Side-chain choices in a minibinder against Legionella ribonuclease 3

A protein surface that mixes hydrocarbon with charge poses a double problem: a partner has to cover the nonpolar groups without stranding the charged ones away from water. The RNase III domain of ribonuclease 3 from Legionella pneumophila presented such a site, with aliphatic and aromatic residues on its helices lying alongside glutamates and arginines.

Target sequence: LERLCRRLNYHFNNIAYLKQALTHCSAGSDNYERFEFLGDSILSFVIANELFNRFPLHSEGQLSRLRSFLVKGEMLAEIAREIGLGDYLFLGQGELRSGGFRRTSILADALEAILAAIYLDGG

The starting binder was a 77-residue protein that faced this surface mainly with its first and third helices.

Starting sequence: SLFPMKMVAFRLNEQRFRRGAPNADARFDAEERAVDADPDLSEAEKRREKAVIREFKEMKPYLLQFLVDANKRLAAQ

Structure prediction before any mutation:
Amino acid sequence: LERLCRRLNYHFNNIAYLKQALTHCSAGSDNYERFEFLGDSILSFVIANELFNRFPLHSEGQLSRLRSFLVKGEMLAEIAREIGLGDYLFLGQGELRSGGFRRTSILADALEAILAAIYLDGG
Amino acid sequence: SLFPMKMVAFRLNEQRFRRGAPNADARFDAEERAVDADPDLSEAEKRREKAVIREFKEMKPYLLQFLVDANKRLAAQ
Repeated sequence: LERLCRRLNYHFNNIAYLKQALTHCSAGSDNYERFEFLGDSILSFVIANELFNRFPLHSEGQLSRLRSFLVKGEMLAEIAREIGLGDYLFLGQGELRSGGFRRTSILADALEAILAAIYLDGG
Repeated sequence: SLFPMKMVAFRLNEQRFRRGAPNADARFDAEERAVDADPDLSEAEKRREKAVIREFKEMKPYLLQFLVDANKRLAAQ
């Protein structure tokens, strides 16, 4: 996990947050689903806030379009692949055998959960 | 707190947008060809996917500059 934290450029005070964000529902009840829910909201907010301040003359439609290119699942999964996130996931046996560590939806969801974990750990 | 999460999110986004920059046109061309070759997509779906790819191609330098500027501002805090 230390290598993953270096790639994130973030050091956890409580590593349990990161471990939960890395746990797929197939691997346990203390999994990333609630963190993903939170992370989706806070990621969308911080991106929207920066866009809103940077582009004061853009319409709502233009801002929504820009935000979608920054936070959509395919982009999040590409980020997750670049940092090797699949190698750190905790998956149940069935999910592991089916290649869950490469699945776009799992990678995107886990990345959102990691962002929530950082938020929770930071204060 | 939001600040460390913002730092990570914006840095990773910038890294993603930079990684494609040297070969951007070739990558977009390959993505369009993959859409055209996908047997599971209807012609209408292919048109929609290619339109998204083209729009992203046009917006990518703009989004990269936004991320660079945001990361500079965040680093100054």

Each variant was made from, and compared with, the working design, meaning the best design up to that point. All structures and effects on binding described here came from computation rather than measurement.

1. The substitution M5A, in the binder's first helix, was predicted to be tolerated. Met5 had lain against the target's Ile42, Val46, Leu115, Ile118 and Tyr119, whereas alanine reached only Ile118. Nearby, binder Lys6 gained packing against target Glu50, and binder Pro4 lost contact with Ile118. The long side chain apparently contributed less than its many neighbours suggested, but removing it brought no gain, and Met5 was retained.

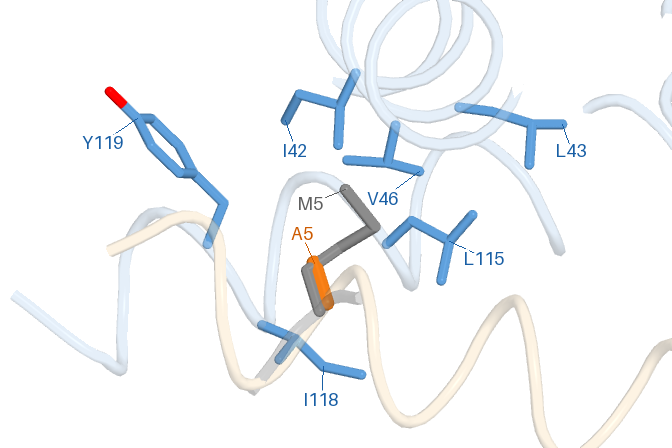
The M5A substitution, with the old side chain in gray, the new one in orange, and target residues including Ile42, Val46, Leu115, Ile118 and Tyr119 in blue. In every panel, a dashed line is a polar contact in that particular model; the description keeps to bonds found in a majority of the models.

2. In the third helix, F66M was predicted to be advantageous. Methionine kept the ring's contacts with target Glu50, Leu51 and Arg54 while giving up Phe55 and Leu70. Further along the helix, binder Val52 and Phe56 met target Arg65, and Phe56 also met Leu66, although binder Glu55 lost some packing and binder Lys6 lost its salt bridge to Glu50. A slimmer, flexible side chain may have let the helix settle more comfortably. This variant became the working design.

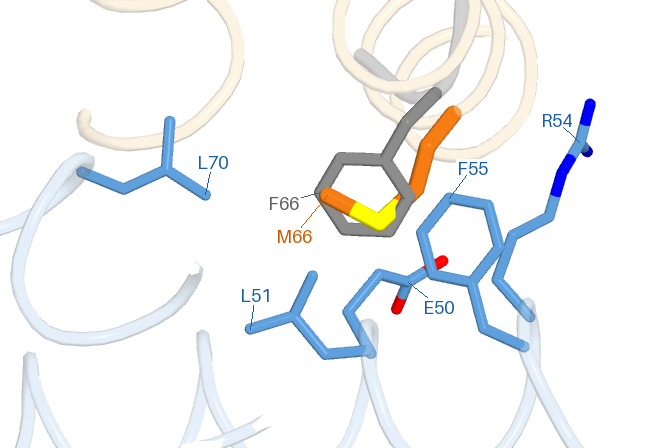
F66M beside target Glu50, Leu51, Arg54, Phe55 and Leu70.

3. At the binder's amino terminus, S1H was predicted to be damaging. Ser1 had made a backbone-to-backbone hydrogen bond with target Tyr119 and rested against Gly122 and Gly123. Histidine touched Tyr119 and Gly123 but lacked the hydrogen bond, and binder Pro4, Val8 and Arg19 each lost an interaction. A small residue probably allowed the two main chains to approach closely, and serine stayed.

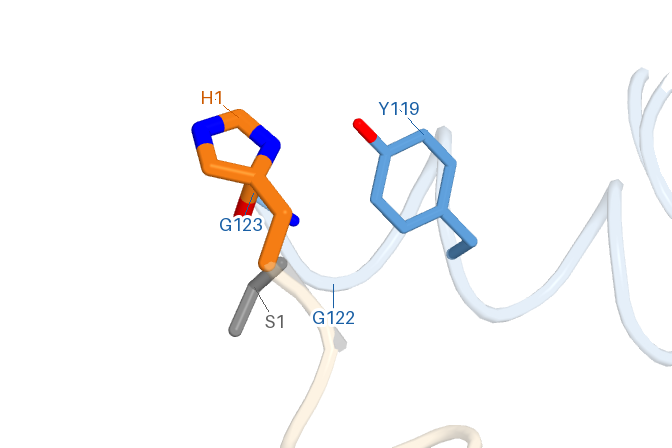
S1H with target Tyr119, Gly122 and Gly123.

4. The prediction for R11V, in the first helix, was severely damaging. Arg11 had donated hydrogen bonds to the backbone of target Arg7 and Leu8. Valine has neither the reach nor the donor groups to do this, which may explain the result, but the variant could not be placed reliably on the target, so its contacts were unknown. Arg11 was kept.

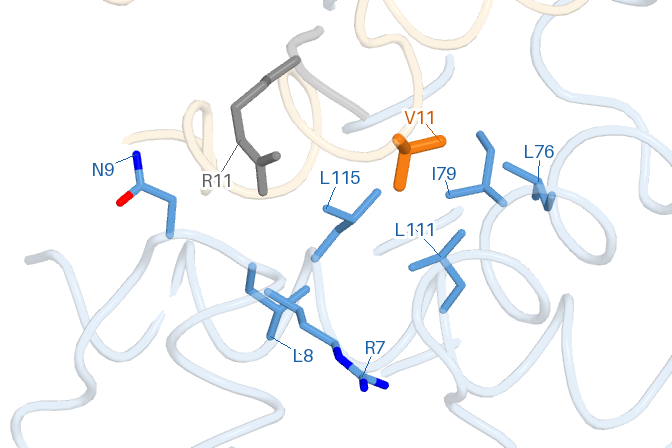
R11V laid onto the earlier design's pose, near target Arg7, Leu8 and Asn9.

5. N13F, also in the first helix, was predicted to be advantageous. Asn13 had only grazed target Leu70 and Ile79; phenylalanine packed against both and extended to Leu43 and Ile47. A nonpolar ring plausibly suited this aliphatic patch better than an amide, which is costly to remove from water. Binder Arg16 gained a salt bridge to target Glu82 and lost contact with Met75, while binder Arg27 lost its pairing with target Glu78. Phe13 joined Met66 in the working design.

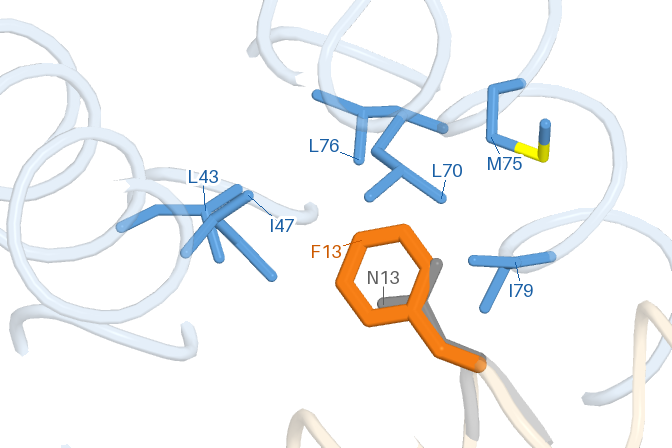
N13F among target Leu43, Ile47, Leu70 and Ile79.

6. The neighbouring substitution L12W was predicted to be tolerated, with no clear change. Leu12 had touched only target Ile79, whereas the indole also spread over Leu8, Ile83, Leu111 and Leu115. Among other shifts, however, binder Arg11 lost its hydrogen bond to the backbone of target Arg7, and binder Val8 parted from target Leu8. These losses may have offset the extra packing. The working design kept leucine.

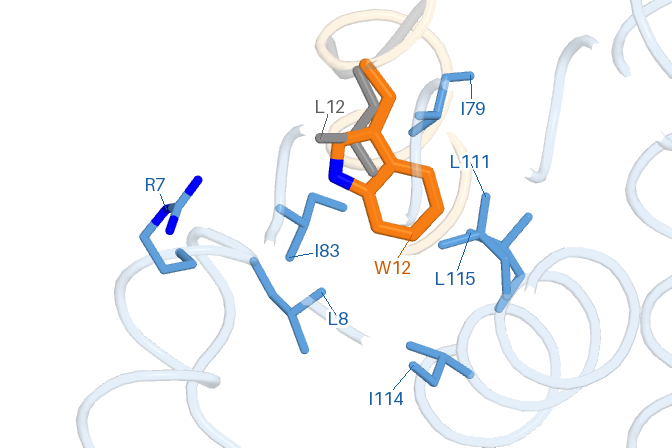
L12W with target Leu8, Ile79, Ile83, Leu111 and Leu115.

7. M59L, in the third helix, was predicted to be damaging and was not carried forward. Met59 had spanned the target's Phe55, His58 and Leu66, and leucine held on to Leu66 alone. The two residues are similarly nonpolar, so the shorter reach or branched shape of leucine was the likely cause.

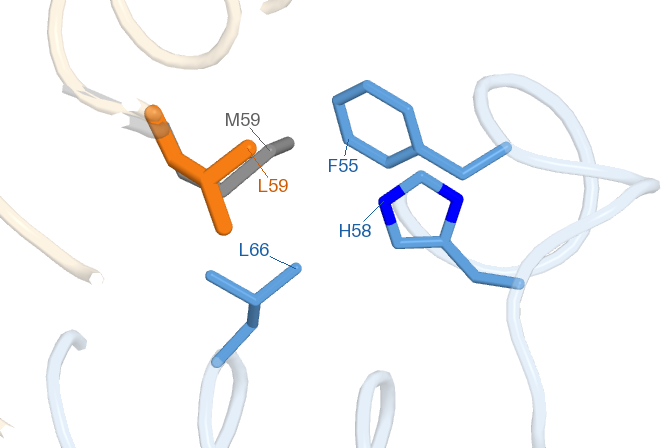
M59L beside target Phe55, His58 and Leu66.

8. Restoring the original ring with M66F was predicted to be damaging. In this background both side chains touched target Glu50, Leu51, Arg54 and Phe55, so their immediate partners did not explain the difference. Binder Phe13 and Phe17 gained some packing, but binder Val52 and Phe56 lost the very contacts around target Arg65 and Leu66 that had appeared with methionine. This supported the inference that position 66 influenced how the rest of the helix sat. Met66 remained.

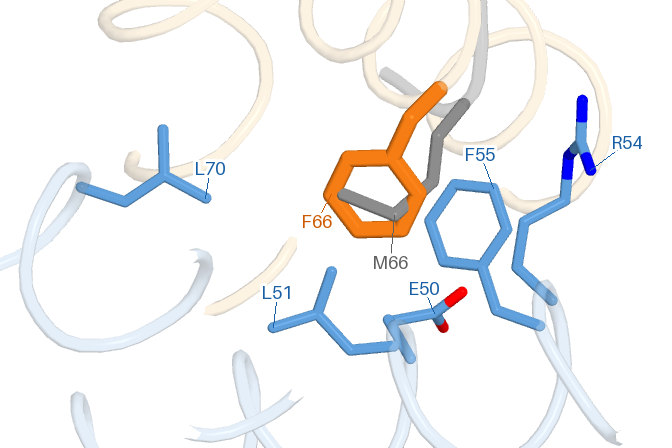
M66F with target Glu50, Leu51, Arg54, Phe55 and Leu70.

9. For L63R, in the third helix, the predicted effect was strongly damaging. Leu63 had rested against the target's Phe55 and Phe69, and with arginine no dependable arrangement of the complex emerged. Forcing a long, charged side chain into this nonpolar stretch probably cost both room and hydration. The working design was unchanged.

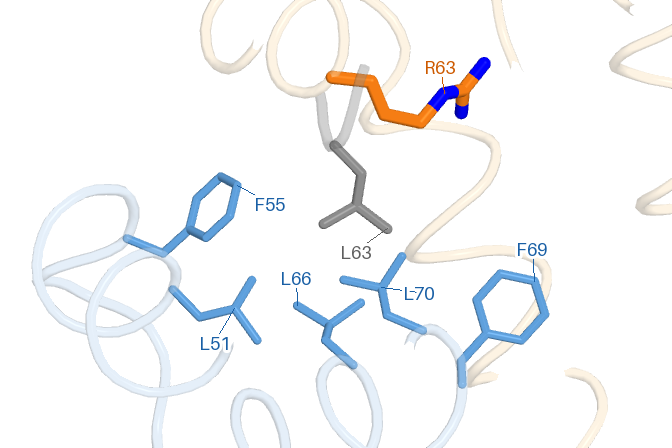
L63R among target Leu51, Phe55, Leu66, Phe69 and Leu70.

10. V8D, in the first helix, was likewise predicted to be severely damaging. Val8 had packed against target Leu8 and Ile118, whose hydrocarbon side chains offer a carboxylate nothing in exchange for its lost water. That penalty was a reasonable explanation, although the variant's position on the target was too uncertain for new contacts to be assigned. Valine was retained.

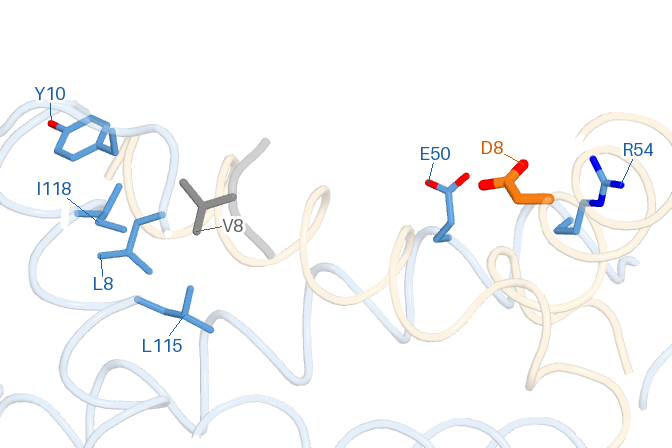
V8D laid onto the earlier design's pose, with target residues including Leu8, Tyr10, Leu115 and Ile118.

11. A9F in the first helix and M66W in the third were made together, and the pair was predicted to be highly damaging. Ala9 had touched only target Leu115; Phe9 added Leu43, Ile47, Leu76 and Ile79, while binder Phe13 lost its hold on Leu43 and Ile47. Trp66 exchanged target Phe55 for Leu70, and binder Met5 shifted from target Tyr119 to Ile118. The rings at positions 9 and 13 may have competed for one patch, or the indole may have unsettled the third helix. Neither substitution was tested alone, so the cause remained open, and neither was kept.

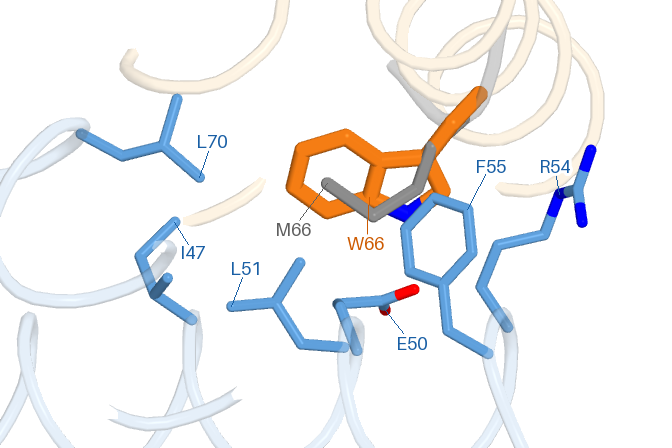
M66W beside target Ile47, Glu50, Leu51, Arg54, Phe55 and Leu70.

12. K6M, in the first helix, was predicted to be neutral. Lysine and methionine each lay against target Val46, suggesting that the hydrocarbon part of the side chain made this contact and that the charge mattered little. Lys6 stayed in the working design.

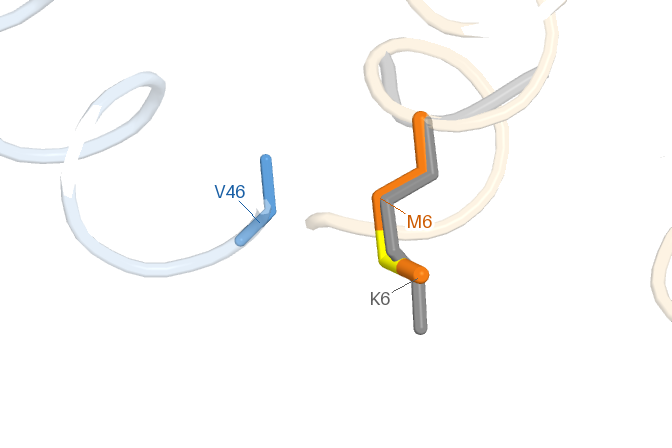
K6M next to target Val46.

13. A second substitution at position 5, M5D, was predicted to be damaging and was set aside. In the working design Met5 touched target Ile42, Val46, Leu115 and Tyr119. Aspartate met only Ile118 and Tyr119, and binder Leu2 lost contact with Tyr119. Because alanine had earlier been tolerated despite shedding much of the same packing, the penalty more likely arose from charge in nonpolar surroundings than from reduced size.

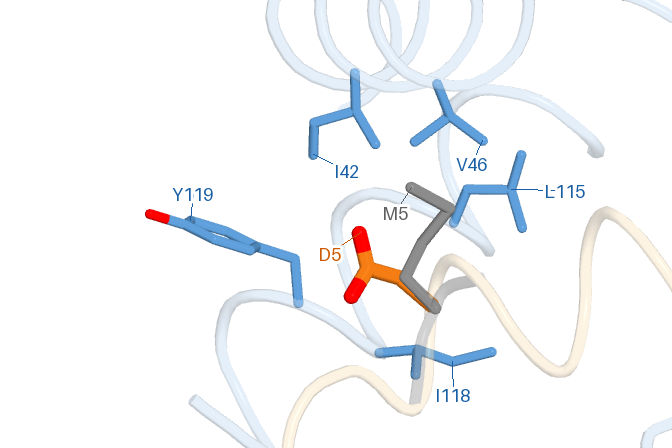
M5D among target Ile42, Val46, Leu115, Ile118 and Tyr119.

14. M59I, in the third helix, was predicted to be damaging. Unlike leucine, isoleucine preserved the contacts with target Phe55, His58 and Leu66, but binder Leu63 drew away from target Phe69. Both branched replacements had thus fared worse than methionine, whose flexible chain perhaps fitted here without disturbing its neighbours. Met59 was retained.

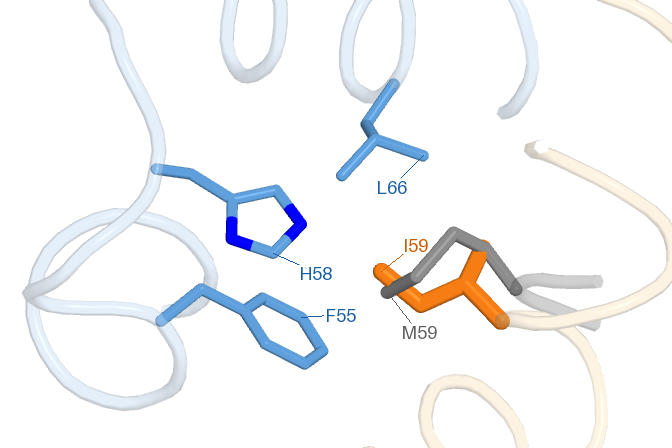
M59I with target Phe55, His58 and Leu66.

15. Back in the first helix, M5I was predicted to be tolerated. Isoleucine kept target Ile42, Leu115 and Tyr119 and traded Val46 for Ile118, which binder Pro4 no longer touched. Taken with alanine and aspartate, this pointed to a position that preferred nonpolar residues but was permissive about shape. With no clear gain, the working design kept Met5.

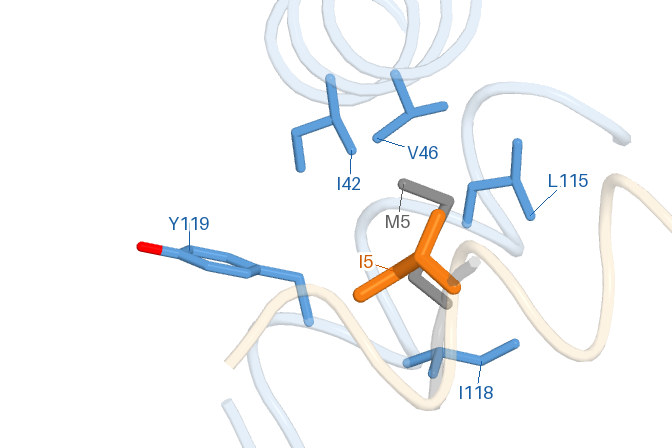
M5I beside target Ile42, Val46, Leu115, Ile118 and Tyr119.

16. The paired third-helix substitutions F56Q and K60Y were predicted to be advantageous. Phe56 had covered target Arg65, Leu66 and Phe69, whereas glutamine kept only Phe69. Lys60 had made no consistent contact, and tyrosine merely brushed Phe69. These local changes did not account for the gain. Elsewhere, binder Phe13 reached target Leu76, binder Phe17 met Phe69, and binder Arg27 recovered its salt bridge to target Glu78, so a wider adjustment may have been responsible. Neither substitution could be credited separately, and both were carried forward.

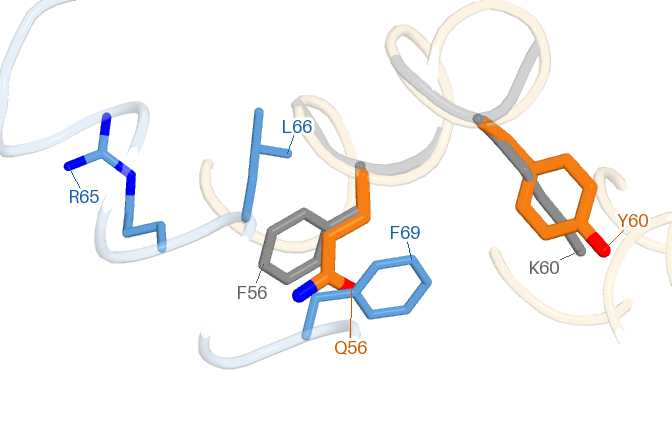
F56Q and K60Y with target Arg65, Leu66 and Phe69.

This last variant was the best design overall. It carried N13F, F56Q, K60Y and F66M, was predicted to be far better than the starting binder, and had a confidently modelled interface.

Final sequence: SLFPMKMVAFRLFEQRFRRGAPNADARFDAEERAVDADPDLSEAEKRREKAVIREQKEMYPYLLQMLVDANKRLAAQ

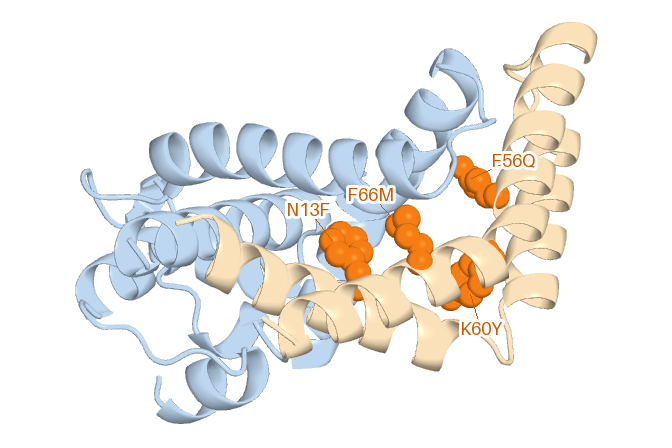
The whole final complex, with the target in pale blue, the binder in pale orange and the side chains that differ from the start as orange spheres.

The predictions favoured a binder that laid two largely nonpolar helical faces on the target and kept polar partners around them. On the binder's first helix, this meant an aromatic ring at position 13 against target Leu43, Ile47, Leu70 and Ile79, a nonpolar residue such as valine at 8, and arginine at 11 to reach the target backbone near Arg7. Serine was preferred to histidine at position 1. Binder Leu2 and Phe10 added packing, and binder Arg16, Arg19, Arg27, Glu55, Asp69 and Arg73 formed salt bridges, though none of these was varied. On the third helix, the predictions favoured leucine at 63, flexible methionines at 59 and 66, and Gln56 with Tyr60 as a pair. Positions 5, 6 and 12 accepted other nonpolar side chains without benefit.

The binder changes to avoid, by the same predictions, were a carboxylate at 5 or 8, arginine at 63, a short nonpolar residue at 11, branching at 59, phenylalanine at 66, and large rings at 9 and 66 together. Added bulk was favoured where it covered nonpolar target surface that the binder had left underused, and touching more of the target was not in itself enough.